# A nanobody against a bacterial YdhG-like protein

The target is a bacterial YdhG-like domain-containing protein, and the binder is a nanobody.

Target sequence: MRKSPEVDAYIAAQPPQARQALETLRACIRRATPDVHELMNYNIPAFALVEGGKRDQQIMIAGYAKHVGFYPHPDTIEAFADRLADFTFAKGSIQFPLNRPIPEDLVEAMTRYRWLQLHPQ

Starting design: QVQLVESGGGLVQAGGSLRLSCAASGFTSSPNYYGWYRQAPGKQRELVAAILRSGRTSYADFVEGRFTISRGNAKNTVYLQMNSLSVEDTAVYYCATLDISSSRRAADYWGQGTQVTVSS

Computed backbone of the complex, before any changes:
Amino acid sequence: MRKSPEVDAYIAAQPPQARQALETLRACIRRATPDVHELMNYNIPAFALVEGGKRDQQIMIAGYAKHVGFYPHPDTIEAFADRLADFTFAKGSIQFPLNRPIPEDLVEAMTRYRWLQLHPQ
Amino acid sequence: QVQLVESGGGLVQAGGSLRLSCAASGFTSSPNYYGWYRQAPGKQRELVAAILRSGRTSYADFVEGRFTISRGNAKNTVYLQMNSLSVEDTAVYYCATLDISSSRRAADYWGQGTQVTVSS
Repeated sequence: MRKSPEVDAYIAAQPPQARQALETLRACIRRATPDVHELMNYNIPAFALVEGGKRDQQIMIAGYAKHVGFYPHPDTIEAFADRLADFTFAKGSIQFPLNRPIPEDLVEAMTRYRWLQLHPQ
Repeated sequence: QVQLVESGGGLVQAGGSLRLSCAASGFTSSPNYYGWYRQAPGKQRELVAAILRSGRTSYADFVEGRFTISRGNAKNTVYLQMNSLSVEDTAVYYCATLDISSSRRAADYWGQGTQVTVSS
């Protein structure tokens, strides 16, 4: 799917470290699944995993001073909980510190997990 | 022990065809998902095609109808038929699956890859 100019603008407005981390998260999300649609929701980038998907069917990312936020859904966080020990996370959010590389394989796997949940077998 | 093994890669002239195979073993049940991914030198790994246990398929836009993903009879083998190959298709091709049957321990499994080289 085509990249959203609004997501481009959001990321471009971030400080350089956050900008790079957000572009890495964006790339991981886009390459993990075939059906990702970019939009803005709640003034941050969102990636709908089904056409017309609302918040519960979206993955979101956001830039902050010392980390980036990754919002893959509570079910996904629970499914990967044993692999999140090195990160601060809550029911619906994970923080990736800007002073460490993004765990790209983990982000891809989590995105694929949520996509599979939304596309029944 | 879970294992994915790709085969069928090689050198082929542009316009030619190859059929890749992925044999899966060590799973307690048939995987719900298979994906073919590829990675060219200096580029990021990218999705090529996916197939669900249901038989539903999805393809990356760059495939443009040239490739077909399918599952074998036992559902533990997956194939990628690649037709009308071009130099841009040169990459290592990986088979991957995701095991989602375990609480808190969801895991990716990846094969070691098979090289596809398309000559002009």

All structures and binding effects here are computed, and none has been checked by experiment. Numbering runs sequentially along each chain rather than by an antibody scheme.

The starting design lies across several target helices and nearby loops. Its Y33, L52, L98 and I100 cover a patch formed by target R112, Y113, W115 and L116, while CDR3 residues 104 to 106 run beside target A79 to R83. From the framework, Y37 hydrogen-bonds to target A32 and R112, and R45 forms salt bridges with target D105 and E108. This design is the first baseline.

## 1. R53->K + R104->G

With R53->K + R104->G, predicted binding suffers greatly. In the baseline, R53 only grazes target Q121, but R104 rests on target A81 and holds target D82 through a salt bridge and a backbone hydrogen bond. The variant has no reliable pose. Glycine cannot make that salt bridge, though neither swap is tested alone.

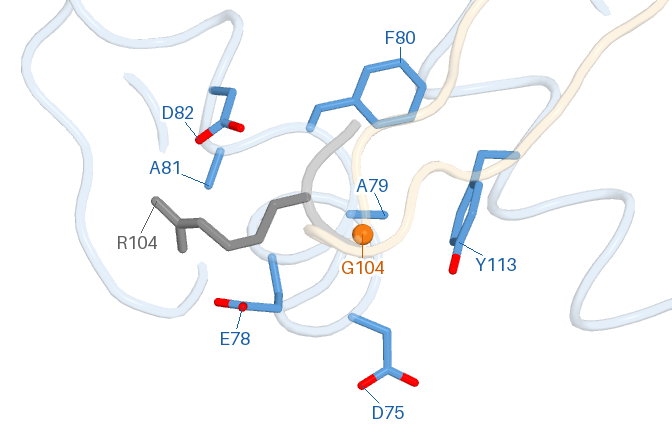
R104->G overlaid on the baseline pose near target A81 and D82, with the old side chain gray, the new orange and the target blue. These views use one predicted model apiece and draw its polar contacts as dashes; the text follows the consensus of the predictions, so the two can differ.

## 2. L52->I + D99->Y

The L52->I + D99->Y variant is predicted to bind more strongly than the baseline. In CDR2, L52 touches target W115, whereas I52, branched nearer its backbone, also reaches target L116. Position 99 in CDR3 has no stable contact before or after.

Elsewhere, R56 meets target H119 and D108 gains a salt bridge to target R83. N32 stops packing against target Q121, and R104 loses its packing with target A81 and its backbone bond to target D82. Better hydrophobic fit may explain the gain, but the credit cannot be divided. Both swaps are carried forward.

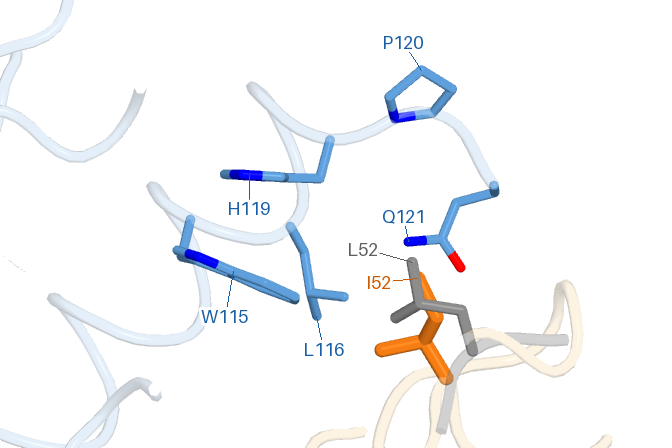
L52->I beside target W115 and L116.

## 3. S54->P

Were the binder to take on S54->P, a large loss of binding would be expected. S54 in CDR2 lies against target Q121, and proline gives up that contact. R56 also leaves target H119, and framework L47 leaves target T33 and P34. Proline's constrained backbone may reshape the loop and shift the whole binder.

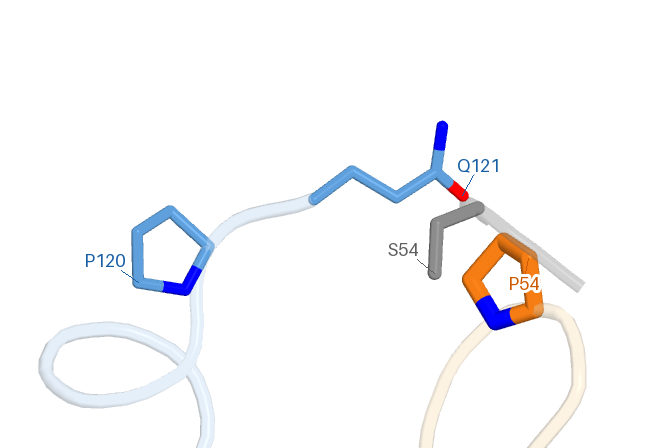
S54->P beside target P120 and Q121.

## 4. Y33->F

For Y33->F, modelled binding falls sharply. Y33 in CDR1 sits against target R112 and L116, and the variant cannot be placed with confidence. Only the hydroxyl is removed, which suggests a polar role that the baseline's packing contacts do not reveal.

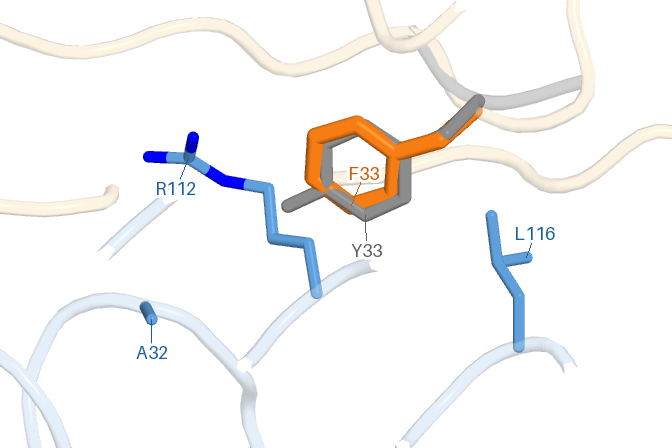
Y33->F overlaid on the baseline pose near target A32, R112 and L116.

## 5. L98->G + R105->Y + A106->G

The L98->G + R105->Y + A106->G variant is predicted to bind far less strongly than the baseline. Beforehand, L98 nestles among target R112, Y113 and L116, and R105 touches target A79. A106 bonds to the backbone of target A79 and contacts target F80 and Y113. No dependable pose emerges afterward. Removing the central leucine could leave a cavity, but the three CDR3 swaps are not separated.

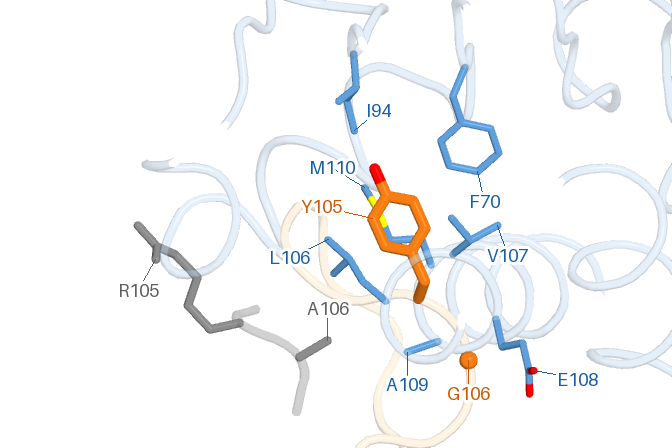
R105->Y + A106->G overlaid on the baseline pose, with target L106, V107, E108 and A109.

## 6. I52->V + R56->P + S58->L

Adopting I52->V + R56->P + S58->L would bring a large predicted loss. V52 still touches target W115 and L116, and L58 meets target P34 as serine does, but P56 drops arginine's contact with target H119. Beyond CDR2, R45 loses its salt bridge to target E108, L47 leaves target T33, and D108 leaves target A109. Such scattered losses suggest that the binder sits differently.

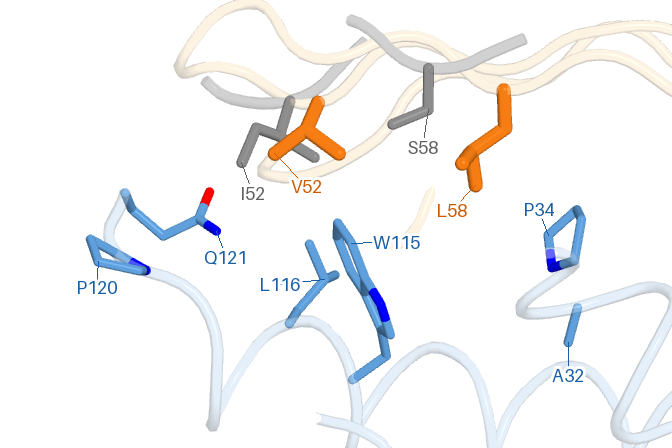
I52->V + S58->L with target P34, W115 and L116.

## 7. Y33->L + R104->W + R105->I

With Y33->L + R104->W + R105->I, computed binding suffers badly. In the baseline, Y33 covers target R112 and L116, R104 brushes target A79 and Y113, and R105 leans on target A79. The variant trades a phenol ring and two positive charges for hydrophobic groups. It has no reliable pose to show which change matters.

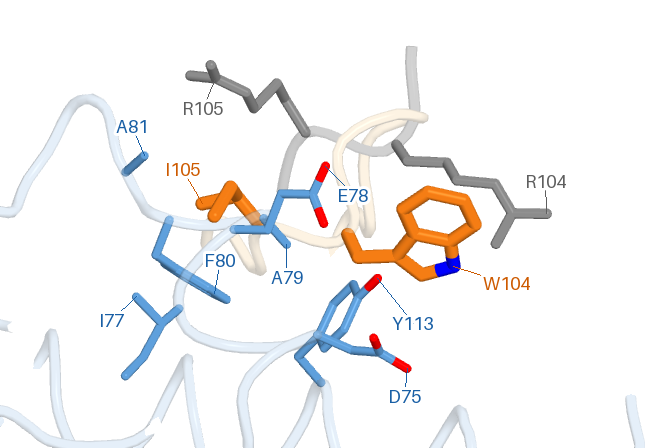
R104->W + R105->I overlaid on the baseline pose near target E78, A79 and Y113.

## 8. Y33->E + R104->E + A106->S

The Y33->E + R104->E + A106->S variant is expected to bind much more weakly than the baseline. Its placement is uncertain. R104 has little contact to lose, but Y33 lies against target R112 and L116, and A106 against target F80 and Y113. Burying a charge or a hydroxyl at those sites may be costly, since both must shed water.

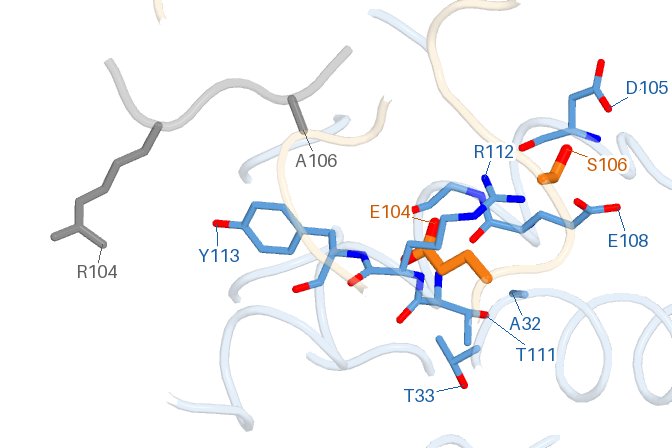
R104->E + A106->S overlaid on the baseline pose, with target A109, R112 and Y113.

## 9. I100->L

Were I100->L introduced, predicted binding would drop steeply. Both isomers contact target Y113 from CDR3, but the variant loses the backbone bond from A106 to target A79 and the contact from R56 to target H119. Isoleucine's branching may help position the loop.

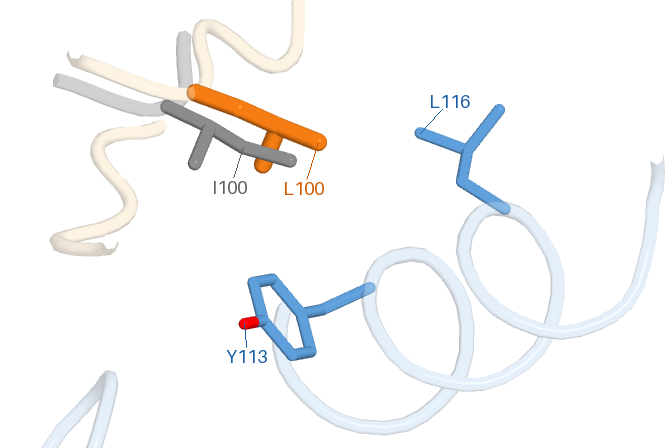
I100->L beside target Y113 and L116.

## 10. S54->T + R56->H

For S54->T + R56->H, predicted binding suffers, though less severely. Threonine preserves serine's contact with target Q121, while histidine loses arginine's contact with target H119. Shorter reach at position 56 is a plausible cause, although the swaps are only seen together.

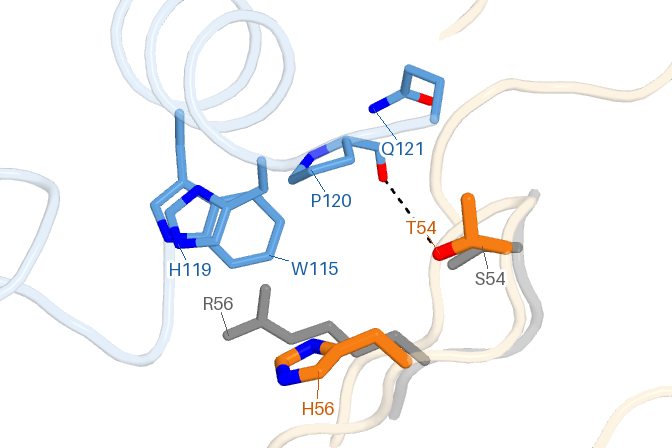
S54->T + R56->H near target H119 and Q121.

## 11. I100->Y + D108->L

The I100->Y + D108->L variant is modelled as binding far less strongly than the baseline. I100 ordinarily meets target Y113, while D108 pairs with target R83 and touches target A109. Leucine cannot form that salt bridge, and tyrosine may crowd position 100, but there is no trustworthy pose to confirm either cause.

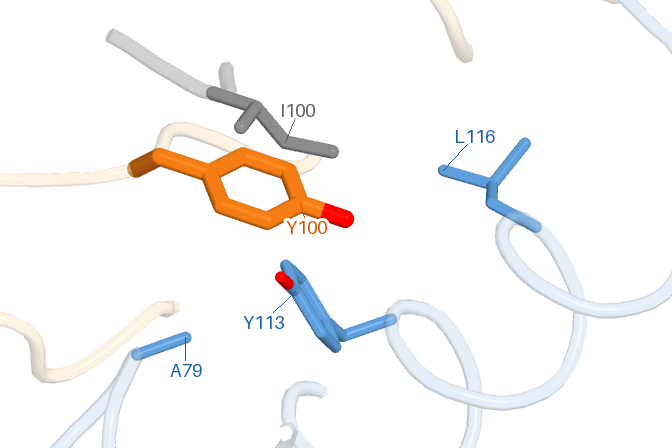
I100->Y overlaid on the baseline pose near target A79, Y113 and L116.

## 12. R53->K + Y99->D

Taking on R53->K + Y99->D would mean a large loss of computed binding. R53 only skims target Q121 and Y99 has no lasting contact, yet the variant finds no convincing pose. The contacts do not explain this result.

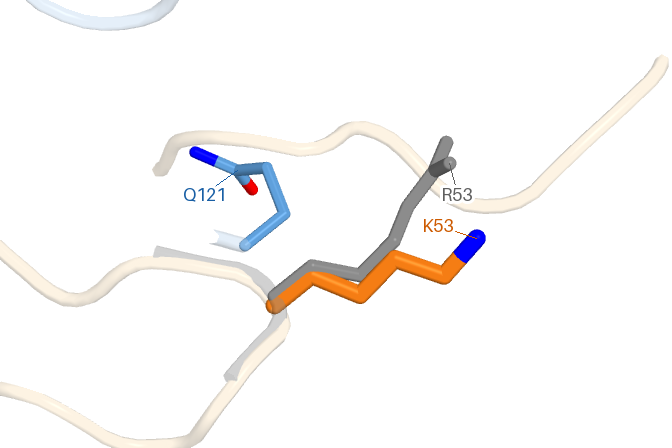
R53->K overlaid on the baseline pose near target Q121.

## 13. R53->K + R104->G

With R53->K + R104->G, now alongside I52 and Y99, predicted binding again falls sharply. Here both arginines are marginal: R53 grazes target Q121, and R104 grazes target A79 and Y113. The variant still cannot be placed reliably, so a lost salt bridge is unlikely to be the whole explanation for variant 1.

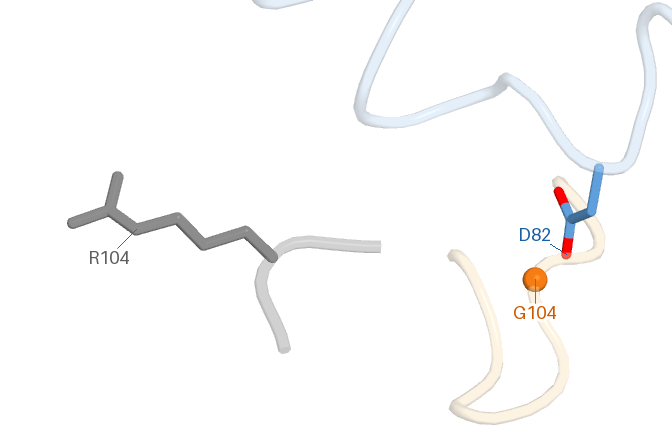
R104->G overlaid on the baseline pose near target D82.

## 14. A106->G

The A106->G variant is predicted to bind more strongly than the baseline. Glycine gives up alanine's packing against target F80 and Y113 but keeps the backbone bond to target A79. I100 now reaches target L116, and the backbone of R104 hydrogen-bonds to target Y113. Removing a methyl group seems to let CDR3 settle more favorably, which also points to the other swaps as the trouble in variant 5. G106 joins the baseline.

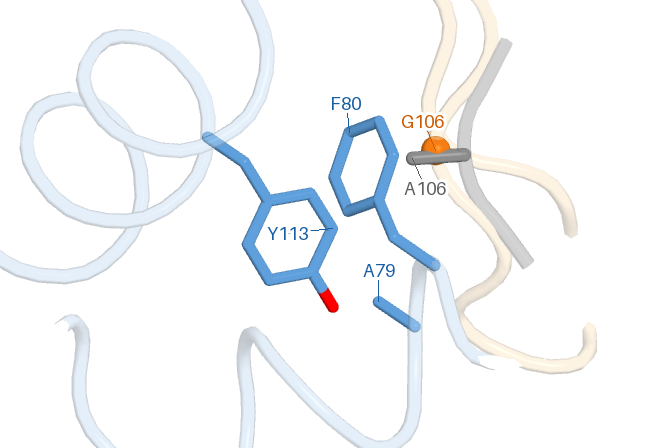
A106->G beside target A79, F80 and Y113.

## 15. R53->K + R104->G + A107->Y

Were the binder to take on R53->K + R104->G + A107->Y, predicted binding would improve. K53 grazes target Q121 as arginine does, and G104 keeps the bond to target Y113, which uses only the binder's backbone. Position 107 has no stable contact either way.

These contacts do not account for the gain. The pair disfavored in variants 1 and 13 now accompanies G106 and Y107, so its effect may depend on the surrounding loop. All three swaps are carried forward.

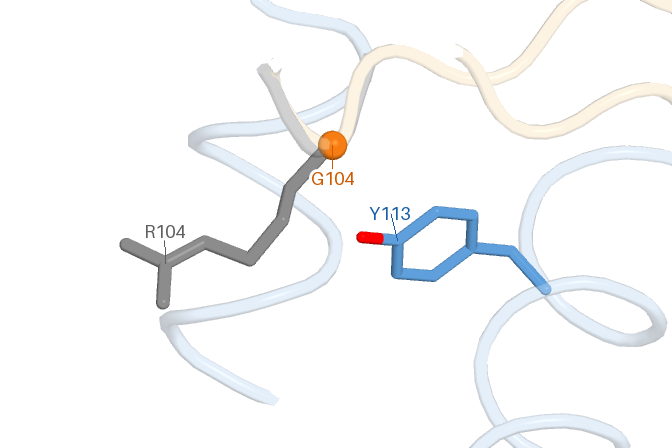
R104->G beside target Y113.

## 16. N32->S + K53->H + R105->Y

For N32->S + K53->H + R105->Y, modelled binding suffers greatly. Positions 32 and 53 stay at the fringe of the interface. R105, however, now has a salt bridge to target D82 and a hydrogen bond to the backbone of target E78. Tyrosine loses both, keeping only the packing against target A79, and I100 slips from target L116. The missing polar contacts are a likely contributor.

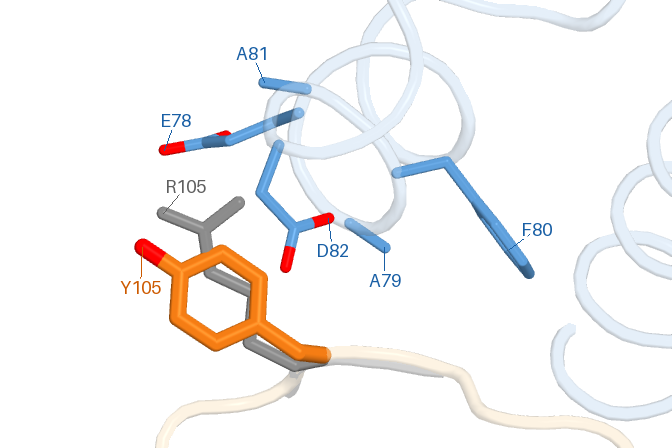
R105->Y near target E78, A79 and D82.

## 17. K53->R + L98->R

The K53->R + L98->R variant is expected to bind far more weakly than the baseline. It yields no reliable pose. Position 53 merely regains its original residue near target Q121, so suspicion falls on position 98. Arginine there would put a positive charge beside target R112, where leucine also fits against target Y113 and L116.

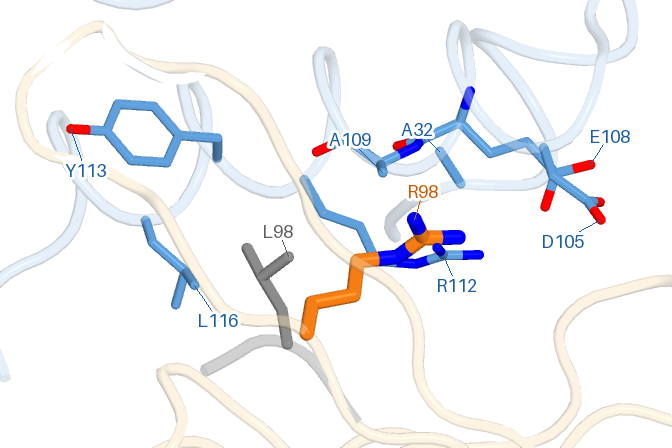
L98->R overlaid on the baseline pose near target R112, Y113 and L116.

## 18. I52->V + K53->S + I100->L

Adopting I52->V + K53->S + I100->L would cause a large predicted loss. S53 gains a hydrogen bond to target Q121. V52 and L100 keep target W115 and Y113 respectively, but both lose target L116. The new bond at the rim apparently cannot offset poorer packing at the center.

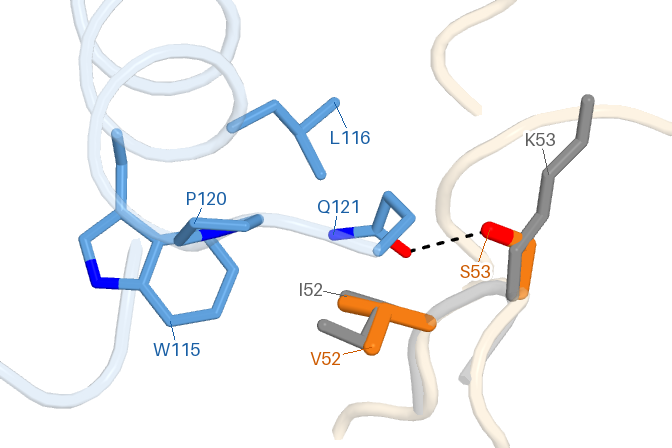
I52->V + K53->S near target W115, L116 and Q121.

## What the target wants from a binder

The best design is variant 15, which carries L52->I + R53->K + D99->Y + R104->G + A106->G + A107->Y. It is predicted to bind far better than the start, and its interface is modelled with confidence.

Final design: QVQLVESGGGLVQAGGSLRLSCAASGFTSSPNYYGWYRQAPGKQRELVAAIIKSGRTSYADFVEGRFTISRGNAKNTVYLQMNSLSVEDTAVYYCATLYISSSGRGYDYWGQGTQVTVSS

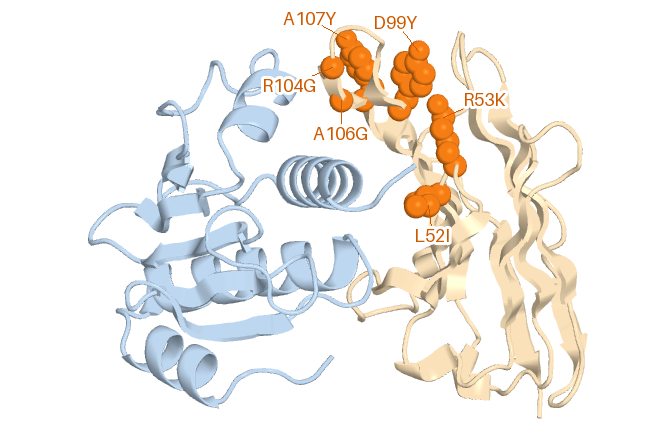
The final complex, with the target pale blue, the binder pale orange and the side chains that differ from the start as orange spheres.

The predictions favor closely fitted hydrophobic side chains over target Y113, W115 and L116, supplied by I52, L98 and I100. They also favor tyrosine at binder position 33, which in the final model packs against target R112 and L116 and hydrogen-bonds to the backbone of target A32.

Around this center, the favored design matches charges: R105 with target D82, D108 with target R83, and R45 with target D105 and E108, although R45 also lies near the like-charged target R31. Framework Y37 and L47 add hydrogen bonds and packing but, like R45, are never varied. In CDR3, G104 and G106 bond through their backbones, with G104 favored only in the company of G106 and Y107.

The predictions argue against proline in CDR2, replacing Y33, removing or charging the side chain at 98, and trading salt bridges for bulk. Even a swap as mild as I100->L can carry a large predicted cost, so shape deserves as much attention as hydrophobicity.